Side-chain changes in a minibinder against a Teratosphaeriaceae osmotin

Our target was an osmotin, a thaumatin-like protein from Teratosphaeriaceae, with this sequence: MQFLTLALTASAALMASAVPHQHSHLHKRQSADTFTIDVHNQCNETHTFAIYQITSEFTVNKVSPSATIRPGHSRTIQAPFQETGLRLSMNENQWAAQTLFEFGYSAWSDLTGTAYDLSVMSGSQEGISVEPSNSACPSKICFPDNCSASEGWTNADQVSDGSPADTVCYQGMTDFKVTFCPPQTS

The starting design was a minibinder of 92 residues: MKYTKEQLRILLVMLIEQMVSVMIPGFKITEVSLEFHKSFIKHFIDNIEADEELKEEMKELLEGVNINTPDEEIKKTFKELIAEIIKQIKKM

The two are predicted to dock like this:
Amino acid sequence: MQFLTLALTASAALMASAVPHQHSHLHKRQSADTFTIDVHNQCNETHTFAIYQITSEFTVNKVSPSATIRPGHSRTIQAPFQETGLRLSMNENQWAAQTLFEFGYSAWSDLTGTAYDLSVMSGSQEGISVEPSNSACPSKICFPDNCSASEGWTNADQVSDGSPADTVCYQGMTDFKVTFCPPQTS
Amino acid sequence: MKYTKEQLRILLVMLIEQMVSVMIPGFKITEVSLEFHKSFIKHFIDNIEADEELKEEMKELLEGVNINTPDEEIKKTFKELIAEIIKQIKKM
């Protein structure tokens, strides 16, 4: 089954990295164990966003205050480290057309991992980019009509191709810079 | 709670993202994490269009997993259930 193969391949890569020694911790972050996300709005419209968690019953929990950013401005927001993934989105209604930044963090023994993706599957109004603060972790950029499978989720059938929009970066802790309506040149 | 195929496809990506976080090396499967993911998977099983015998088999596999199950077996069972959910959504 191609889905089984794709899931096993992604999980095998994660599991292959699961044997690190317990004693070489990255030091505890002094910033209260949160993600710092610097959000830039380069769109022509003001945007309001927050951090959300999708519950196991497909409902939405807001886990940060809302932040409003006028065109050309930026705001910094903190997101908690959790056992479950988080999403930065502009709309609490998970079915509304919107661009998403989805992310999560884990620490184990000598490794820390950060998982992240961009998504326009609900429909998309704006381009989006993410730049991890750790430059060893790859950046992503996705536009509504120009988004490669390795840059973002555009449809669920991408799971058949090994979920290439998802990235796991084992290069230590990372924070993020997220830009709405980034320039199309990388 | 009936979802359209497209809503289930969107939720599927969210489930996969949650499972990637669980499968990151060093993530410890805790009782909180286990029950969250079991509930998430069960909600999918309840909301896909599939044979009731298949749904019951999937639920039995899921309920057989608990905090005393070895982590590798938990992860394998979740991957198998997610693969079947993906297959059934594609058939809708």

Everything said here about binding comes from computation alone, and neither the structures nor the outcomes were measured.

The site combined strands and loops with a short helical stretch. The target's loops offered the aromatic Trp95 and the flexible Met121, its strands carried Phe58 and the charged Arg87, Glu102 and Asp117, and its helical stretch supplied Ala156 and Val159. The binder met this surface mainly through its first two helices and the loop between them. Each design in this ranked series was made from, and compared with, the best so far, which I'll call the reference.

The first design combined Phe27Asn and Ile86Thr, and its predicted binding was about the same as the reference's. The binder's loop residue Phe27 had rested against target Ser106, and Ile86, in helix 4, against target Val159. The variant could not be placed reliably, so what the polar replacements did was unclear. Neither was kept.

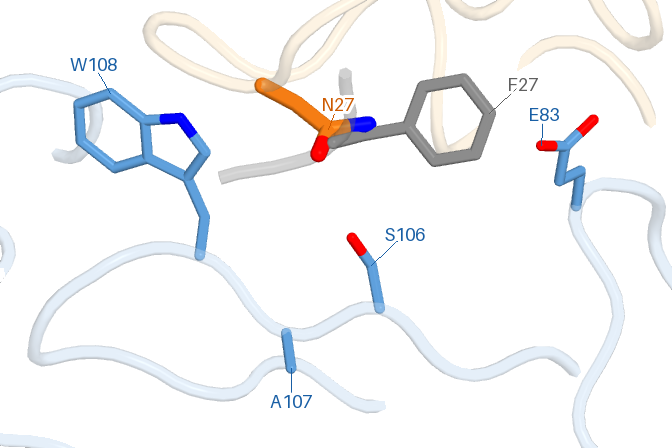
Phe27Asn, overlaid on the earlier pose, with the old side chain in gray, the new one in orange, and target Glu83, Ser106, Ala107 and Trp108 in blue. The close-ups each come from a single predicted structure, whose polar contacts are dashed; some don't hold up in repeat predictions, and the text doesn't count them.

Leu11Asp, in helix 1, was predicted to destabilize the complex. The leucine had touched target Phe58 and Trp95. The aspartate's position was uncertain, but a charge would plausibly be costly against those rings, where it would lose water without gaining a partner.

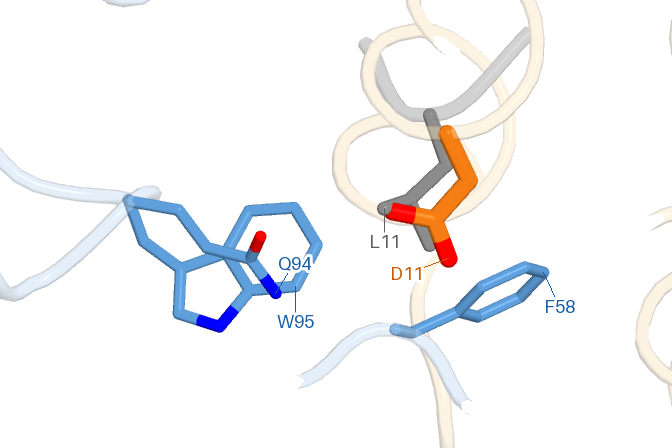
Leu11Asp, overlaid on the earlier pose, beside target Phe58, Gln94 and Trp95.

With Tyr3Met and Lys75Leu, modelled recognition of the target was poorer than in the reference. Tyr3, in the binder's opening loop, had also met target Phe58 and Trp95, while Lys75 in helix 4 had no consistent partner. Losing the tyrosine ring may have mattered, but the changes came together and gave no dependable structure of the complex.

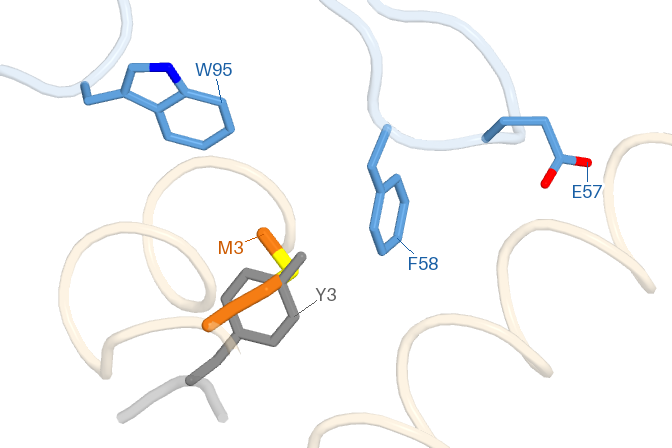
Tyr3Met near target Glu57, Phe58 and Trp95.

Once Ile10Gly was made, the binder was expected to hold the target more loosely. This helix 1 isoleucine had lain against target Trp95 and Ser122. The new arrangement was unresolved, though glycine has no side chain to cover that surface and tends to weaken helices.

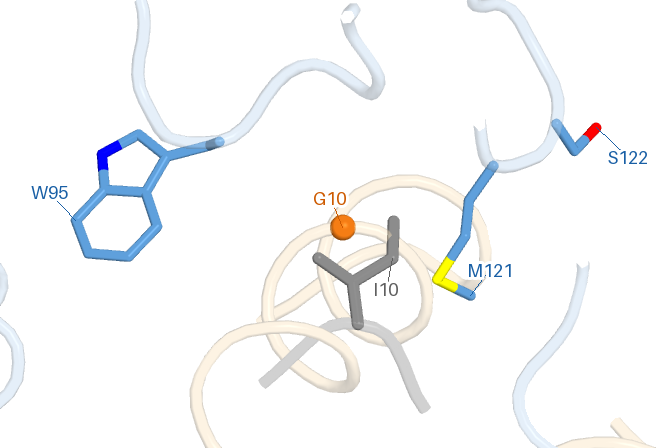
Ile10Gly with target Trp95, Met121 and Ser122.

Next came Ile10Phe with Glu17Gln, computed to be probably looser than the reference. Glu17, also in helix 1, had sat against target Glu102 and near target Asp117, so removing its charge might have eased repulsion. Perhaps the rigid ring at position 10 fitted poorly beside target Trp95, but without a trustworthy pose or separate changes I cannot assign the loss.

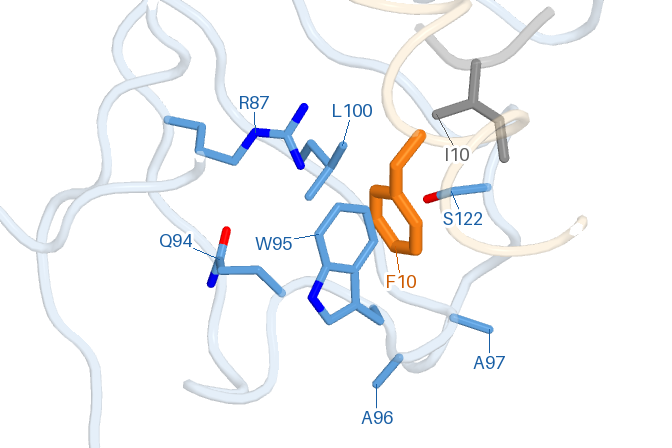
Ile10Phe among target Arg87, Gln94, Trp95, Leu100 and Ser122.

The predicted outcome of His43Leu, in helix 2, was a less stable complex. Histidine had contacted target Glu57 and Phe58. Leucine's placement was uncertain, but a polar ring may suit that mixed acidic and aromatic surface better than a plain hydrocarbon does.

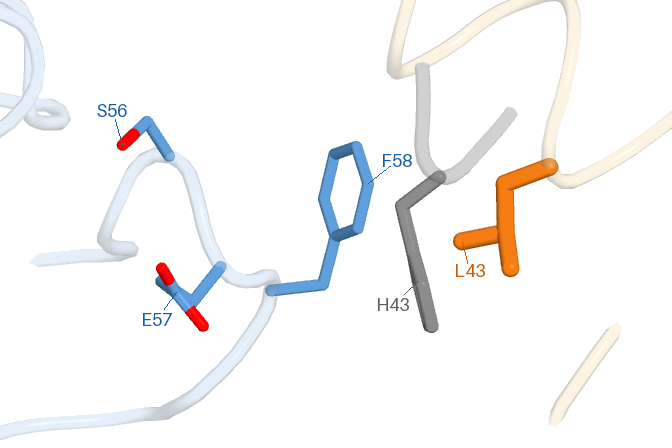
His43Leu beside target Ser56, Glu57 and Phe58.

In the Gln7Ser design, computed recognition fell below that of the reference. The glutamine had reached from helix 1 to target Trp95. Serine was perhaps too short to do so, although no reliable model of the complex confirmed it.

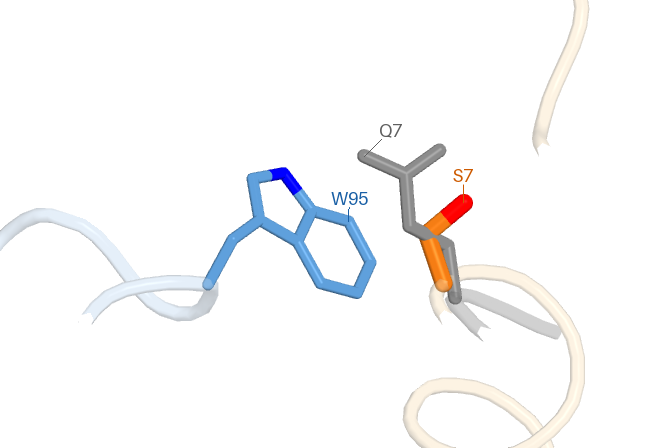
Gln7Ser, overlaid on the earlier pose, with target Trp95.

With Glu17Ile in place, the binder was predicted to bind about as before. The change removed a negative charge near target Glu102 and Asp117, and the isoleucine's contacts could not be established. Removing that charge was apparently not enough to help, and the starting design remained the reference.

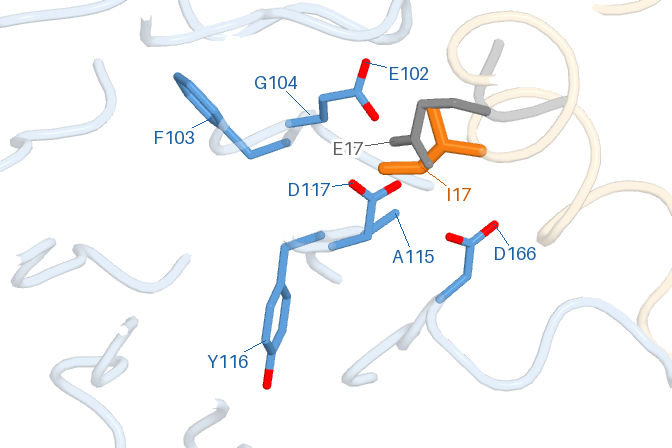
Glu17Ile near target Glu102, Phe103, Tyr116 and Asp117.

Ser33Gln with Phe40Gln, both in helix 2, was predicted to be far tighter than the reference. Ser33 had only grazed target Glu83, whereas the longer glutamine settled against it. Phe40 had lain against target Thr55, Ser56 and Phe58, and Gln40 stayed against the last two while hydrogen bonding to the Thr55 backbone. An amide can satisfy a backbone group as a phenyl ring cannot, which may have helped.

The binder also shifted. Its Val13 gained contact with target Ser122, and its Met14 and Leu15 with target Phe58, while its Tyr3 left that ring. Neither change could be credited alone, and both went into the new reference.

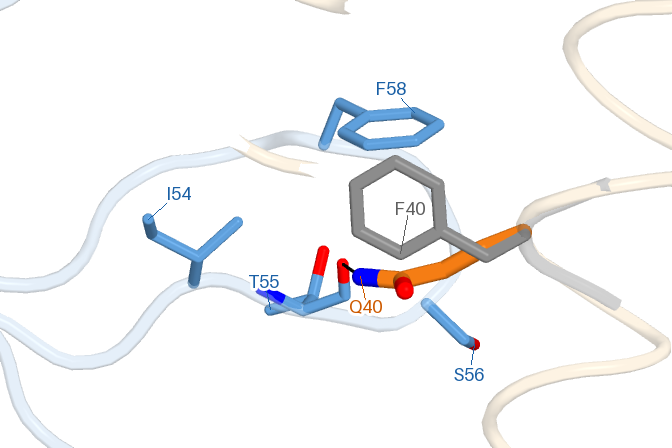
Phe40Gln, with the old binder overlaid on the new pose, beside target Ile54, Thr55, Ser56 and Phe58.

Phe36Tyr and His43Val together were computed to destabilize the complex greatly. In helix 2, Tyr36 retained the contacts with target Thr55, Ser56 and Thr84 and added a hydrogen bond to the target's Ile54 backbone, while Val43 still touched target Phe58. The pose moved and binder Val13 lost target Ser122, but the contacts hardly explained so large a drop.

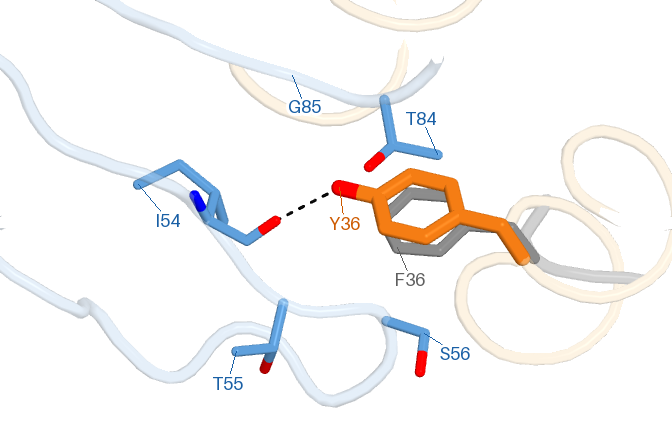
Phe36Tyr with target Ile54, Thr55, Ser56 and Thr84.

In the design carrying Met14Trp and Phe27Thr, predicted recognition improved over the reference. Met14, in helix 1, had touched target Ile54, Phe58 and Gln94. Tryptophan kept these, reached target Val60 and Trp95, and hydrogen bonded to the Gln94 backbone, suggesting that its broad ring filled this largely nonpolar patch more fully.

In the loop, Phe27 had by now lain against target Val168 and Tyr170, whereas threonine only brushed the surface. Binder Ser21 and Lys28 gained hydrogen bonds to the backbone of target Tyr105 and Ala107, respectively, perhaps because the loop had room to settle. Binder Glu17 was no longer close to target Asp117, and binder Val13 lost target Ser122. Either change could have driven the gain, and both were carried forward.

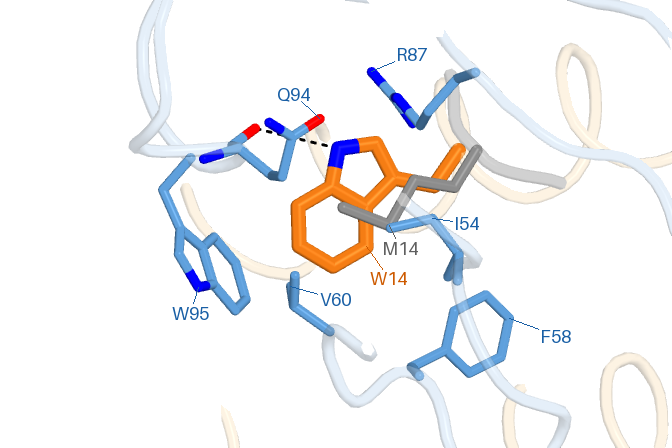
Met14Trp among target Ile54, Phe58, Val60, Gln94 and Trp95.

Once Met19Ile and Phe36His were introduced, expected binding stayed much the same. Position 19, in helix 1, gave up a faint contact with target Asp166. His36 kept phenylalanine's partners and hydrogen bonded to the target's Ile54 backbone. Elsewhere, binder Ser21 gained a bond to target Asp166 while binder Gln18 lost one to target Gly85, so gains and losses may have cancelled. The reference stood.

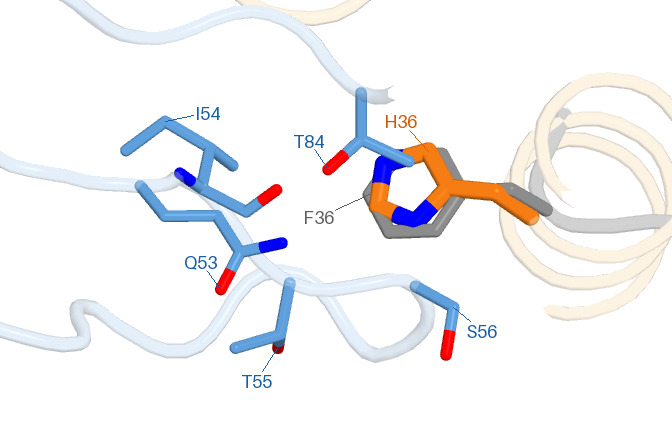
Phe36His beside target Ile54, Thr55, Ser56 and Thr84.

Ile16Phe with Thr30His was probably looser than the reference, by prediction. In helix 1, Ile16 had touched target Met121, Trp153, Ala156 and Val159, and phenylalanine retained only Trp153 and Val159. In the loop, His30 preserved threonine's hydrogen bond to target Glu83 but lost the close fit against it and target Tyr105. Binder Trp14 also lost its bond to target Gln94. A poorer shape match at either position could have been responsible.

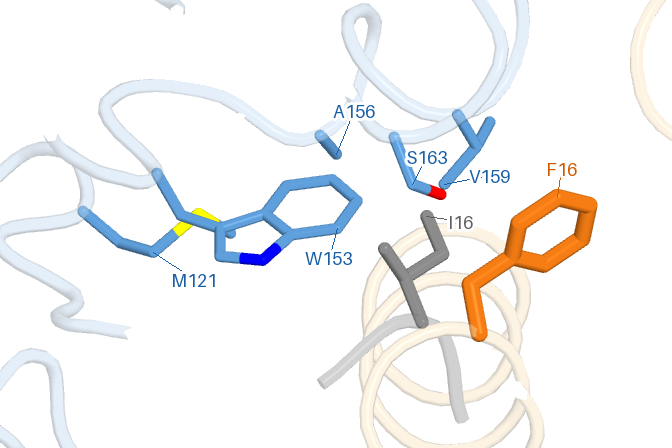
Ile16Phe near target Met121, Trp153, Ala156 and Val159.

The modelled outcome of Ser21Asn with Ile86Val was a far less stable complex. In the loop, Asn21 kept the bond to the target's Tyr105 backbone and added one to target Ser106. The shorter Val86 only skimmed target Ala156, where isoleucine had sat snugly, and binder Val32 lost target Glu83. These modest differences did not account well for the size of the loss.

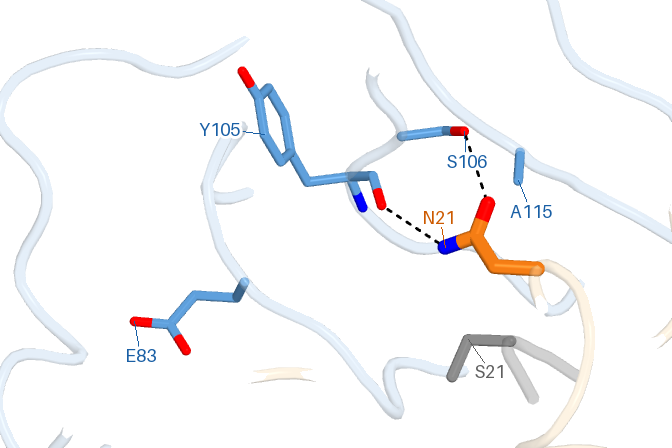
Ser21Asn with target Glu83, Tyr105, Ser106 and Ala115.

With Gln40Trp and His43Leu, computed recognition was far poorer than in the reference. Trp40 still bonded to the target's Thr55 backbone and also reached target Ile54, and Leu43 still met target Phe58. However, binder Leu15 lost that ring, and binder Ser21 lost its bond to target Tyr105. The bulky tryptophan may have disturbed the fit, but His43Leu had already fared worse alone and could have shared the blame.

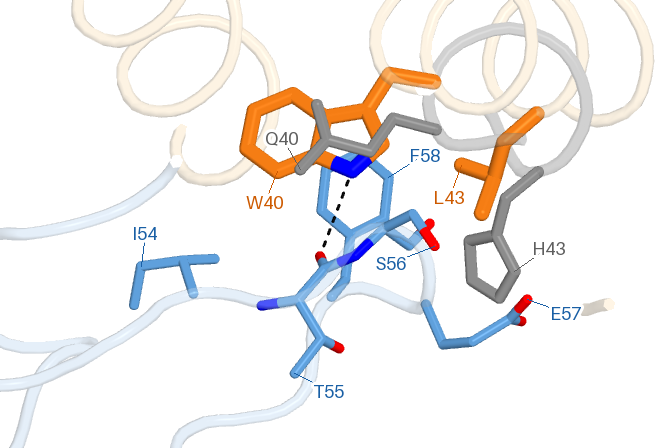
Gln40Trp and His43Leu along target Ile54 to Phe58.

Once Gln18Phe and Phe36Ile were made, the binder was predicted to bind far more loosely. Gln18, in helix 1, had touched target Ile54 and hydrogen bonded to the target's Gly85 backbone, and Phe36 had covered target Thr55, Ser56 and Thr84. No dependable pose emerged, but the pair removed both a bonding amide and a flat ring from neighbouring parts of the site, and either might have mattered.

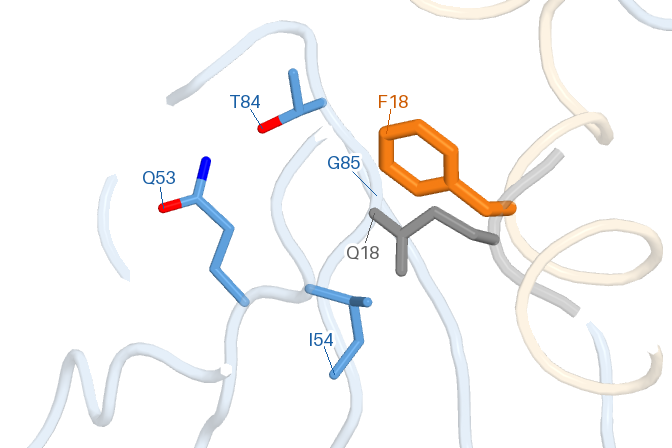
Gln18Phe near target Gln53, Ile54, Thr84 and Gly85.

Val13Ile, in helix 1, was computed to be probably tighter than the reference. Valine had touched only target Met121, while isoleucine also reached target Ser122, and the backbone of binder Gly26 gained a hydrogen bond to target Trp108. One extra carbon plausibly filled a little more space against the target's loop. This design became the reference.

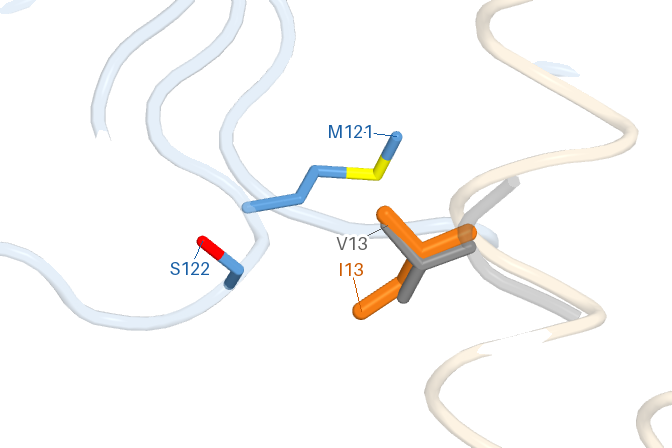
Val13Ile beside target Met121 and Ser122.

Phe44Leu, in helix 2, was predicted to stabilize the complex. Both side chains contacted target Phe58, but with leucine present, binder Ser39 gained a hydrogen bond to the target's Ser56 backbone. The smaller residue may have let the helix sit more comfortably, and the change was kept.

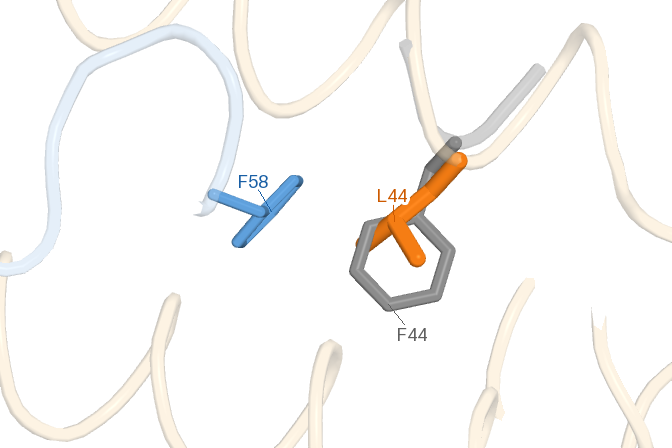
Phe44Leu with target Phe58.

That design was the best overall, with a confidently modelled interface and predicted binding far better than at the start. It carried Val13Ile, Met14Trp, Phe27Thr, Ser33Gln, Phe40Gln and Phe44Leu.

Its sequence was: MKYTKEQLRILLIWLIEQMVSVMIPGTKITEVQLEFHKSQIKHLIDNIEADEELKEEMKELLEGVNINTPDEEIKKTFKELIAEIIKQIKKM

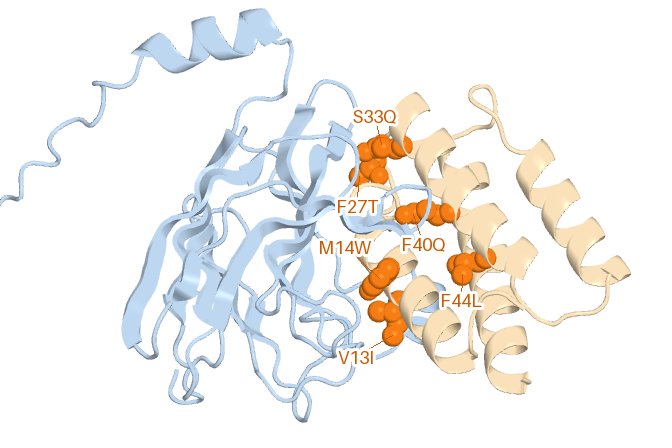
The whole final complex, with the target in pale blue, the binder in pale orange and the side chains that differ from the start as orange spheres.

So what did this target want from a binder? The predictions favored covering its Phe58 and Trp95 with hydrophobic side chains, namely the binder's Ile10, Leu11, Trp14, Leu15 and Leu44, flanked by the more polar Gln7 and His43. They favored isoleucine at binder positions 13 and 16, against target Met121. Size had to suit the spot, since a slightly larger residue helped at 13 and a smaller one at 44.

Around that core, the predictions favored hydrogen bonds to the target's backbone, from binder glutamines at 18, 33 and 40, serines at 21 and 39, and the main chain of Lys28. Phenylalanine served at 36, where histidine also seemed tolerable. The support for Trp14 with Thr27, and for Gln33 with Gln40, applied to each pair together.

The predictions argued against aspartate at binder position 11, trimming 7 or 10 to a very small residue, and leucine at 43. Less directly, because the changes were paired, they argued against new aromatic bulk at 10, 16, 18 or 40. An added hydrogen bond was no guarantee of improvement, and the favored designs combined such bonds with a close fit across the site.